Side-chain replacements in an antibody Fv designed against YgaV

The target was the putative HTH-type transcriptional regulator YgaV from Desulfuromonadia, or possibly one domain of it: MTVEMPNEAVFRQQALILRILGHPVRLRIVAGLSGRCSCVKEIWECLGLPQAVVSQHLKVMKDNGILEARRDGTRVCYSLRNPQLAEMVKLLPLDR

The starting Fv, with heavy chain (HC) and light chain (LC) numbered sequentially: VH: QVKLVESGGGVVQPGRSLRLSCEASGFTFSFQEMHWVRQAPGKGLEWVAVIMWNGRIKYYADSVKGRFTISRDNSKNTVFMQMDSLRAEDTAVYYCHRMDWVGGEMDTYWGQGTLVTVSS VL: DIQMTQSPSTLSASVGDRVTITCRASQSVYDFLAWYQQKAGKAPKLLIYKASNLQSGVPSRFSGSGSETDFTLTISSLQPDDVATYYCQQYKNPRETFGQGTKVEIK

Structure prediction before any mutation:
């Protein structure tokens, strides 16, 4: 097949994002984020997981461009860089 | 199709209690924070309470703190608000409400509202 | 709580006028600010999210600007269909407080 793929770098970036989301904790984080900045404490309390575990996942997602971090006083809060990821993840049959 | 349906409103005397319900459908309820917002007749919108999606974190407006309790049952896709020690100033239409990303943009969903009237 | 203060409370203008409504937060909300339009007997309708993003289906005469604590909703050319009460709302944190509202009327 000789069809040239437009935006090959974009497809590689999106594939990486999907690979990163291929983790149960990170899926839950994306599915649970609203359209605002959520503080780390709210995230780990909602997940019911230790802070250290959640912070590790948040760092992975931030470093790979899935999340943005912003300071809110002494706290760090996260929001989705691309809100469509939450919409996409919610198409999965995640509630039983 | 996202749908929010409030119920439980009515006319009560001051000092009495009511329990509001909001039944949700058309989205993954267990991943959504849910809000109550009220509007007194002829007045503005007032945020009242929120419950985070697993039910552990709750916040209340100062005007209702200690008197109102928000709760949820994720198995029934329902949010509740127990309103105790009702006052005349609690008279309002109460809306169940959420914000979410739909089609790459923010959107909001409101129920039809349920009227609570507190009068002698 | 983050207090949201709208100005003016009531605004009366002619069709075609430029209308400006302001909203000030008691502390920074970054750009997590929404504007709503509410007509009598109806639920509020989202116009603007994240301070400046126009919701699809909202006329282009509406625009939003500002960040941190000071925000503006502008209607570039007021139309009869724009008679309504307008609210700002911060959603930076879960206590999603509203402004008091601005009632817009036609002279």
């Amino acid at each position: 097949m000789t069809v040239e793929m437009p935006n090959e770098a974009v497809f590689r970036q999106q594939a990486l994002i999907l690979r990163i989301l291929g983790h149960p904790v990170r899926l839950r984080i994306v599915a649970g984020l609203s359209g605002r900045c959520s503080c780390v404490k709210e995230i780990w309390e909602c997940l019911g997981l230790p802070q250290a575990v959640v912070s590790q996942h948040l760092k992975v997602m931030k470093d790979n461009g899935i999340l943005e971090a912003r300071r809110d006083g002494t706290r760090v809060c996260y929001s989705l860089r691309n809100p469509q990821l939450a919409e996409m993840v919610k198409l999965l049959p995640l509630d039983r | 199709q996202v749908k929010l349906v409030e119920s439980g409103g009515g006319v009560v005397q001051p000092g009495r209690s009511l329990r509001l319900s909001c039944e949700a459908s058309g989205f993954t309820f267990s991943f959504q924070e849910m809000h109550w917002v009220r509007q007194a007749p002829g007045k503005g919108l007032e945020w009242v309470a929120v419950i985070m999606w697993n039910g552990r974190i709750k916040y209340y407006a100062d005007s209702v703190k200690g008197r109102f309790t928000i709760s949820r049952d994720n198995s029934k896709n329902t949010v509740f608000m127990q309103m105790d020690s009702l006052r005349a100033e609690d008279t309002a239409v109460y809306y169940c409400h959420r914000m979410d990303w739909v089609g790459g943009e923010m959107d909001t969903y409101w129920g039809q509202g349920t009227l609570v009237t507190v009068s002698s | 709580d983050i207090q949201m203060t709208q100005s003016p409370s009531t605004l009366s203008a002619s069709v075609g006028d430029r209308v400006t409504i302001t909203c000030r937060a008691s502390q920074s909300v970054y750009d997590f600010l929404a504007w709503y339009q509410q007509k009598a007997g109806k639920a509020p309708k989202l116009l603007i999210y994240k301070a400046s993003n126009l919701q699809s289906g909202v006329p282009s005469r509406f625009s939003g600007s500002g960040s941190e604590t000071d925000f503006t909703l502008t209607i570039s050319s007021l139309q009869p269909d724009d008679v309504a009460t307008y609210y700002c709302q911060q959603y930076k944190n879960p206590r999603e407080t509203f402004g008091q509202g601005t009632k817009v009327e036609i002279k």

The site took in helical residues around Ala31, Cys46 and Lys90, a loop bearing Arg36, a strand bearing Arg70 and Asp72, and the tail around Asp95. Antibody residues are marked HC or LC, and unmarked ones are the target's. All structures and effects on binding were computed, and none was measured. Each variant was compared with the parent sequence, meaning the best design up to that point.

Carrying HC aspartate 100 to glutamine, the Fv was predicted to bind worse than the parent sequence. HC Asp100 had formed a salt bridge with Lys90, which a neutral amide cannot do. The variant could not be placed reliably, so blaming the lost charge is an inference.

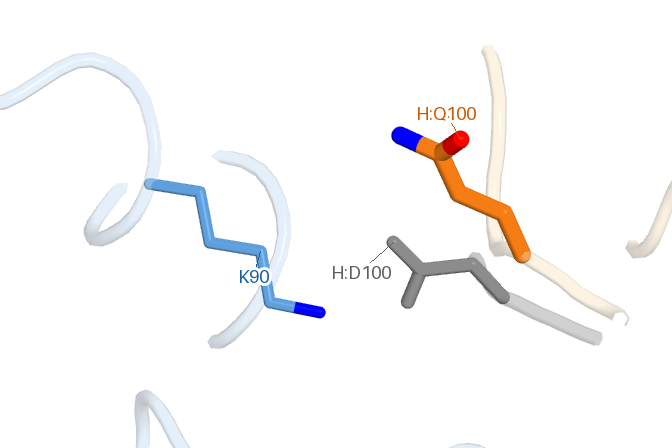
HC aspartate 100 to glutamine beside Lys90, with the old side chain gray, the new one orange and target residues blue. Each close-up shows one of several predicted models, with close polar atoms joined by dashes; only those that persist from model to model count as bonds in the text.

With LC tyrosine 91 to aspartate, modelled binding moved sharply downward. The tyrosine had only grazed Gly35 and Arg36, and no dependable pose emerged for the variant. Such light contact doesn't explain the drop, though the ring may have supported the neighboring antibody loops.

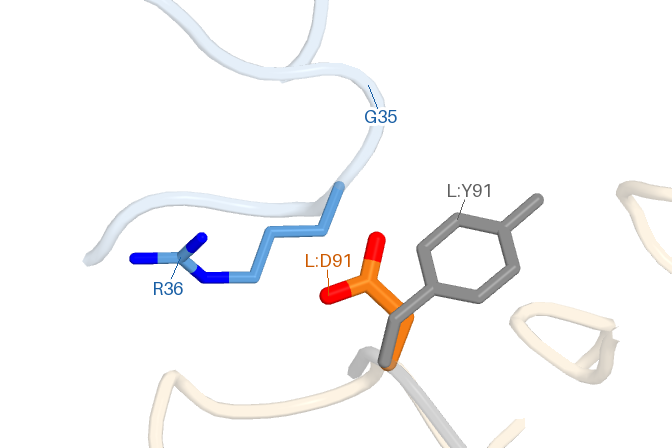
LC tyrosine 91 to aspartate near Gly35 and Arg36, overlaid on the parent's pose.

Once HC phenylalanine 31 to tryptophan, HC isoleucine 57 to serine and LC tyrosine 30 to threonine were made, the expected grip was far looser. HC Phe31 had rested on Ala31 and Leu94, and HC Ile57 on Glu42, Glu45 and Cys46. LC Tyr30 had lain against Arg70 and hydrogen-bonded to the Arg71 backbone. With several patches disturbed and the new pose uncertain, no single replacement could be blamed.

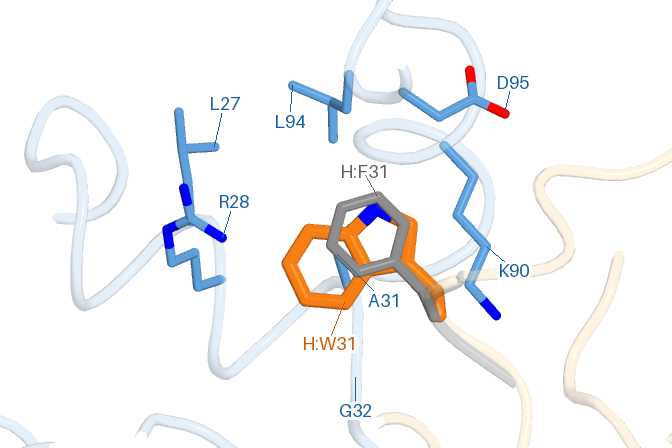
HC phenylalanine 31 to tryptophan near Ala31, Leu94 and Asp95, overlaid on the parent's pose.

The variant carrying LC tyrosine 30 to arginine was predicted to bind worse than the parent. Its placement was unresolved, but exchanging a ring that lay on Arg70 for another positive charge plausibly cost packing and added repulsion.

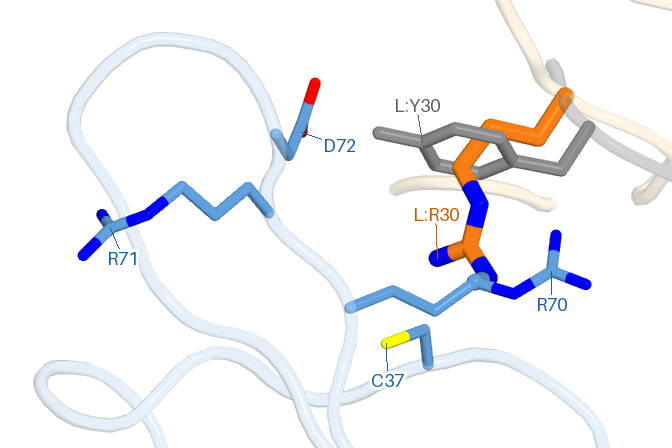
LC tyrosine 30 to arginine with Cys37, Arg70, Arg71 and Asp72.

After HC tyrosine 59 to phenylalanine, HC valine 102 to leucine and HC glycine 104 to serine, computed binding fell steeply. HC Tyr59 had just brushed Glu42, and HC Val102 had brushed Glu87, while the HC Gly104 backbone had hydrogen-bonded to Glu87. No trustworthy pose was available to separate their effects.

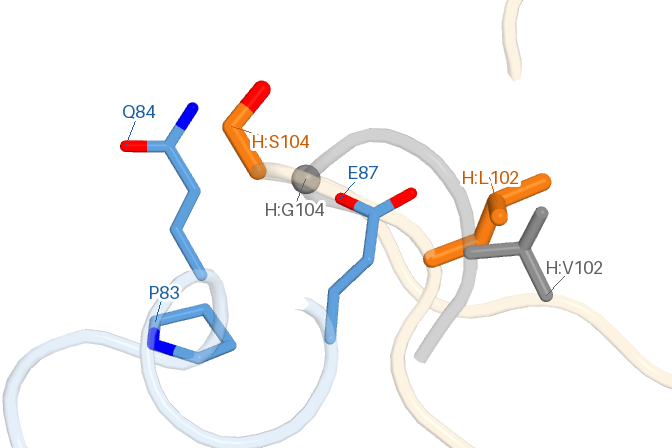
HC glycine 104 to serine and valine 102 to leucine near Pro83, Gln84 and Glu87.

With HC glycine 104 to asparagine alone, the predicted hold was weaker than the parent's, again without a clear pose. Glycine permits backbone angles that other residues resist, so either serine or asparagine may have distorted the turn that met Glu87.

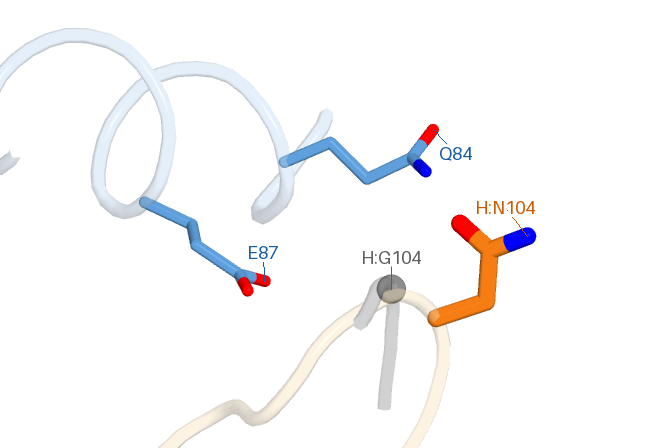
HC glycine 104 to asparagine beside Gln84 and Glu87.

Carrying HC phenylalanine 29 to glutamine, HC isoleucine 57 to lysine and LC tyrosine 30 to tryptophan, the Fv was predicted to bind far better, and it became the parent sequence. HC Phe29 had made no lasting contact, whereas HC Gln29 lay against Lys90 and bonded through its backbone to Asp95, as did HC Ser30. HC Lys57 still packed on Glu45 and Cys46 and added a salt bridge to Glu45, matching the acidic surroundings. LC Trp30 gave up the Arg71 bond but spread its broader ring over Cys37, Arg70, Asp72 and Cys77.

Elsewhere, HC Trp53 reached Leu33 and Ile43, while the HC Asn54 bond to Cys46 and the LC Glu96 salt bridge to Arg36 dropped out. The gain belonged to the replacements as a set.

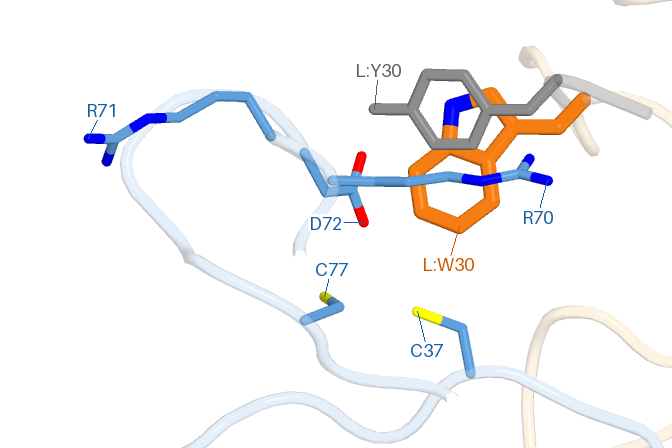
LC tyrosine 30 to tryptophan among Cys37, Arg70, Arg71, Asp72 and Cys77.

With HC phenylalanine 31 to tyrosine, HC glycine 103 to arginine and LC lysine 50 to arginine, modelled binding moved neither up nor down, and the parent stayed. HC Tyr31 kept the Ala31 contact and also touched Leu94, though HC Trp101 slipped off Ser34. HC Arg103 preserved the backbone bond to Glu87, and LC Arg50 left a positive charge beside Arg70, so the chemistry changed little.

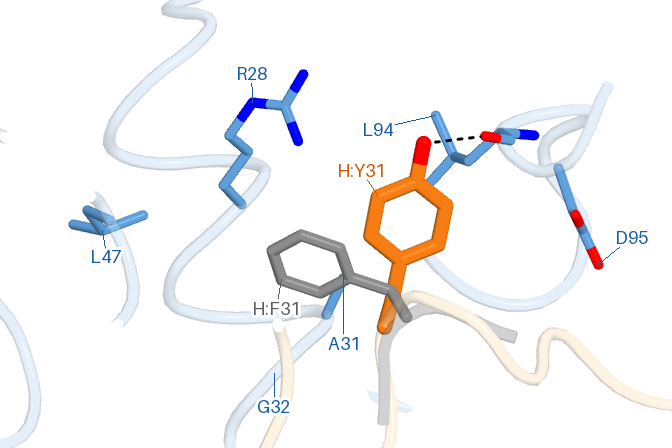
HC phenylalanine 31 to tyrosine near Ala31, Leu94 and Asp95.

Once HC phenylalanine 31 to leucine was made, the expected grip loosened. The leucine left Ala31 for Lys90, Leu94 and Asp95. HC Gln32 gained a bond to Lys90 and HC Trp53 touched Ala31, but HC Ser30 lost its backbone bond to Asp95, and HC Trp53 lost Leu33 and its bond to Gly32. A phenyl-sized ring probably seated this region better.

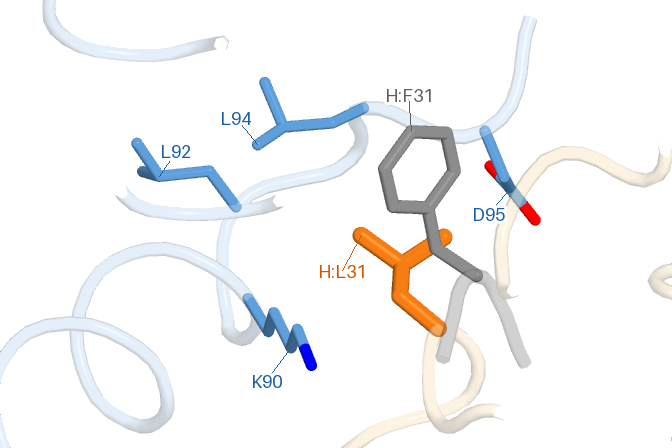
HC phenylalanine 31 to leucine near Lys90, Leu94 and Asp95, with the parent overlaid on the new pose.

Carrying HC tyrosine 59 to leucine, the Fv was predicted to bind like the parent, which was retained. Faint contacts with Glu42 and Glu45 vanished, HC Arg56 bonded to the Cys46 backbone, and HC Trp101 left Ser34. This rim position apparently contributed little.

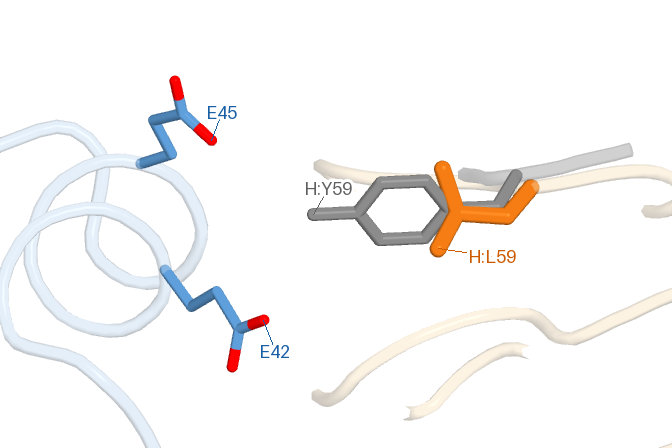
HC tyrosine 59 to leucine near Glu42 and Glu45.

After HC tyrosine 59 to phenylalanine, HC methionine 99 to aspartate and HC glycine 103 to leucine, computed binding dropped a long way, and the Fv sat differently. HC Phe59 and HC Asp99 lost their predecessors' light contacts, with Glu42 and Glu45 and with Ser34 respectively. HC Leu103 lay on Ser79 instead of bonding to Glu87. Disruption of CDR-H3 seemed likely, but arginine had been tolerated at HC 103, so losing glycine was not explanation enough.

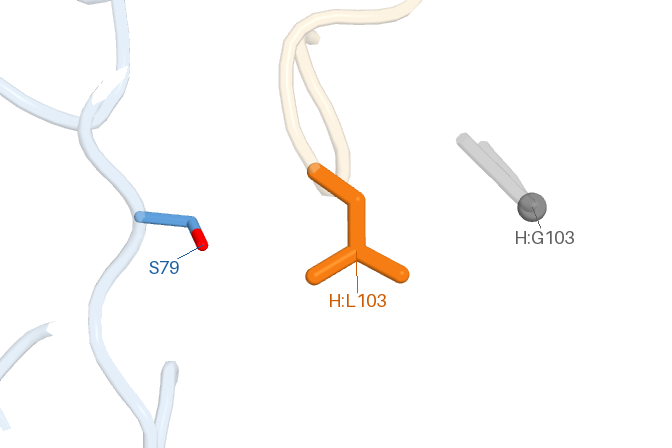
HC glycine 103 to leucine beside Ser79, with the parent overlaid on the new pose.

With HC serine 30 to leucine, HC glutamine 32 to serine and HC aspartate 100 to asparagine, the predicted hold slackened. HC Leu30 merely leaned on Asp95, where serine had hydrogen-bonded. The shorter HC Ser32 lost the bond to the Ala31 backbone, and HC Asn100 reduced the Lys90 salt bridge to a hydrogen bond. HC Gln29 also left Lys90, and HC Trp101 left Ser34. Any of these could have mattered, though the result agreed with the earlier neutralization of HC Asp100.

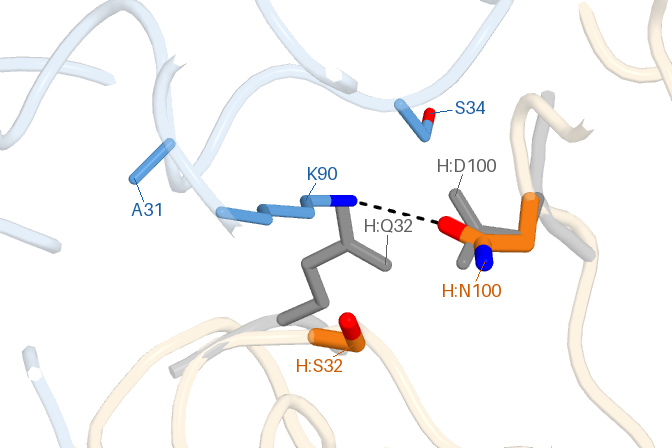
HC aspartate 100 to asparagine and glutamine 32 to serine with Ala31, Ser34 and Lys90.

The variant carrying HC glutamate 33 to serine was predicted to bind far better and became the parent sequence. The glutamate's salt bridge with Arg36 disappeared, and the serine made no persistent contact. HC Gln32 gained a bond to the Gly32 backbone, and HC Asn54 bonded to Arg28 and the Cys46 backbone. HC Trp53 lost Leu33 and its Gly32 bond, and HC Trp101 lost its packing on Glu87. Perhaps the smaller side chain let the loops settle, or burying the glutamate had cost more than its salt bridge repaid.

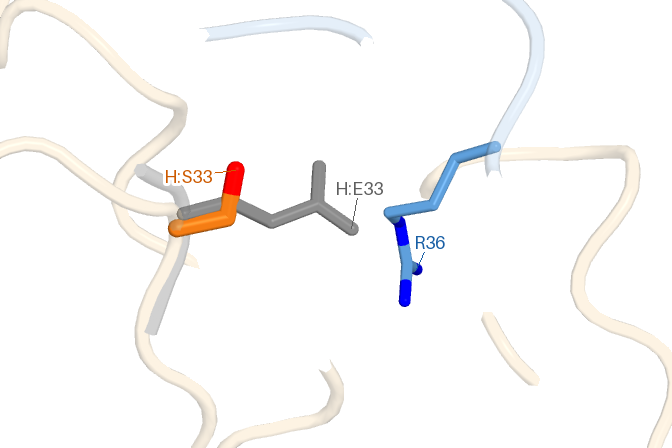
HC glutamate 33 to serine near Arg36.

With LC glutamate 96 to tryptophan, modelled binding moved downward. In this parent LC Glu96 was again paired with Arg36, which the tryptophan only skimmed. HC Tyr59 gained packing on Glu42, but HC Asn54 lost its Cys46 bond. With HC Glu33 gone, Arg36 probably needed its remaining acidic partner.

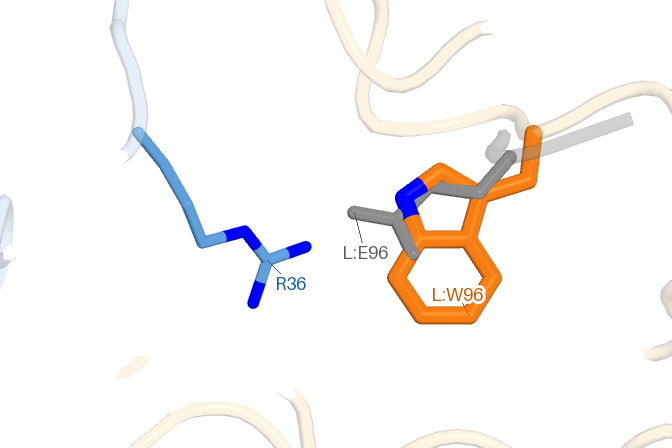
LC glutamate 96 to tryptophan beside Arg36.

Once HC asparagine 54 to phenylalanine was made, the expected grip tightened, and this variant became the parent sequence. Hydrogen bonds to Arg28 and the Cys46 backbone gave way to packing on Arg28 and Leu47, while HC Arg56 came off Cys46. Covering the leucine and the arginine's long side chain with a ring was apparently worth more than polar bonds that compete with water.

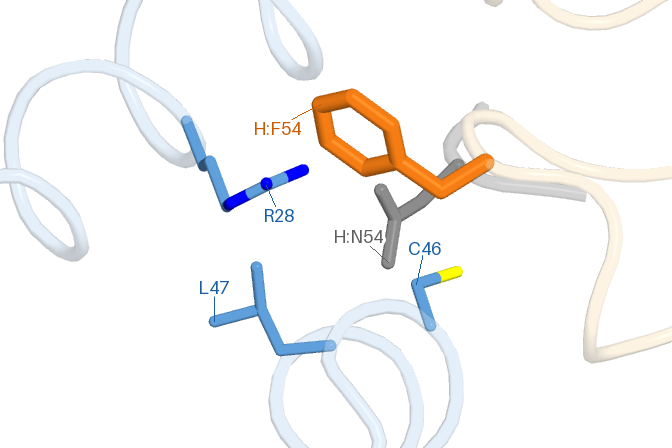
HC asparagine 54 to phenylalanine with Arg28, Cys46 and Leu47.

Carrying HC tryptophan 53 to glutamate, the Fv was predicted to bind worse than the parent. The tryptophan had nestled among Ile29, Gly32, Ile43, Cys46 and Leu47. The glutamate kept only Gly32 and formed a salt bridge with Arg36. HC Arg56 picked up Leu47, but the bonds from HC Gln32 to Gly32 and from HC Trp101 to Lys90 were lost. An ion pair seemed poor compensation for vacating a hydrophobic pocket.

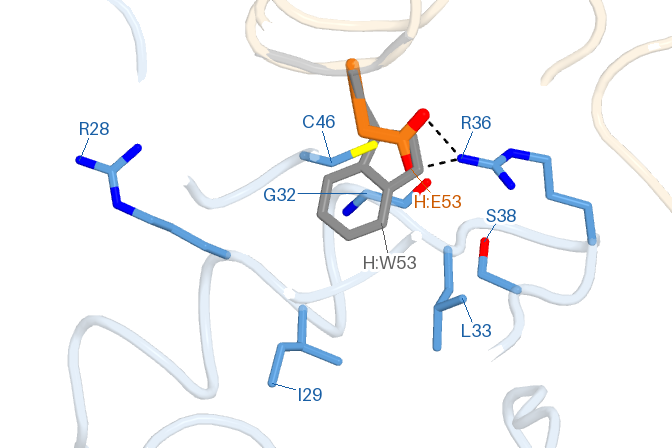
HC tryptophan 53 to glutamate near Ile29, Gly32, Arg36 and Cys46.

The best design overall carried HC Gln29, Ser33, Phe54 and Lys57 with LC Trp30. It had a confidently modelled interface and was predicted to bind far better than the starting Fv: VH: QVKLVESGGGVVQPGRSLRLSCEASGFTQSFQSMHWVRQAPGKGLEWVAVIMWFGRKKYYADSVKGRFTISRDNSKNTVFMQMDSLRAEDTAVYYCHRMDWVGGEMDTYWGQGTLVTVSS VL: DIQMTQSPSTLSASVGDRVTITCRASQSVWDFLAWYQQKAGKAPKLLIYKASNLQSGVPSRFSGSGSETDFTLTISSLQPDDVATYYCQQYKNPRETFGQGTKVEIK

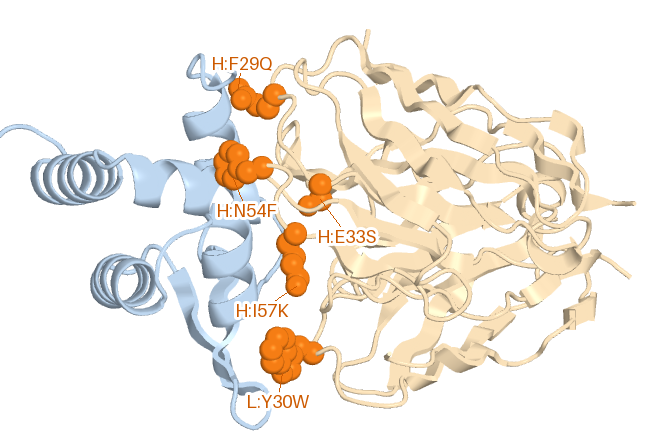
The final complex, target pale blue and Fv pale orange, with side chains that differ from the start as orange spheres.

Taken together, the predictions favored aromatic rings on the target's nonpolar surfaces: HC Trp53 among Ile29, Ile43 and Leu47, HC Phe54 over Arg28 and Leu47, and HC Phe31 against Ala31 and Leu94. They favored acids at HC 100 for Lys90 and LC 96 for Arg36, a small neutral residue at HC 33, and glycine at HC 104 facing Glu87. HC Gln29 by Lys90, HC Lys57 by Glu45 and LC Trp30 over Arg70 were supported only as a group, while HC 59 tolerated change.

The predictions argued against neutralizing HC Asp100, removing the ring at HC 31 or LC 91, and placing arginine at LC 30. They also discouraged giving Arg36 extra acidic partners at HC 33 or HC 53, where the design fared better without the salt bridge.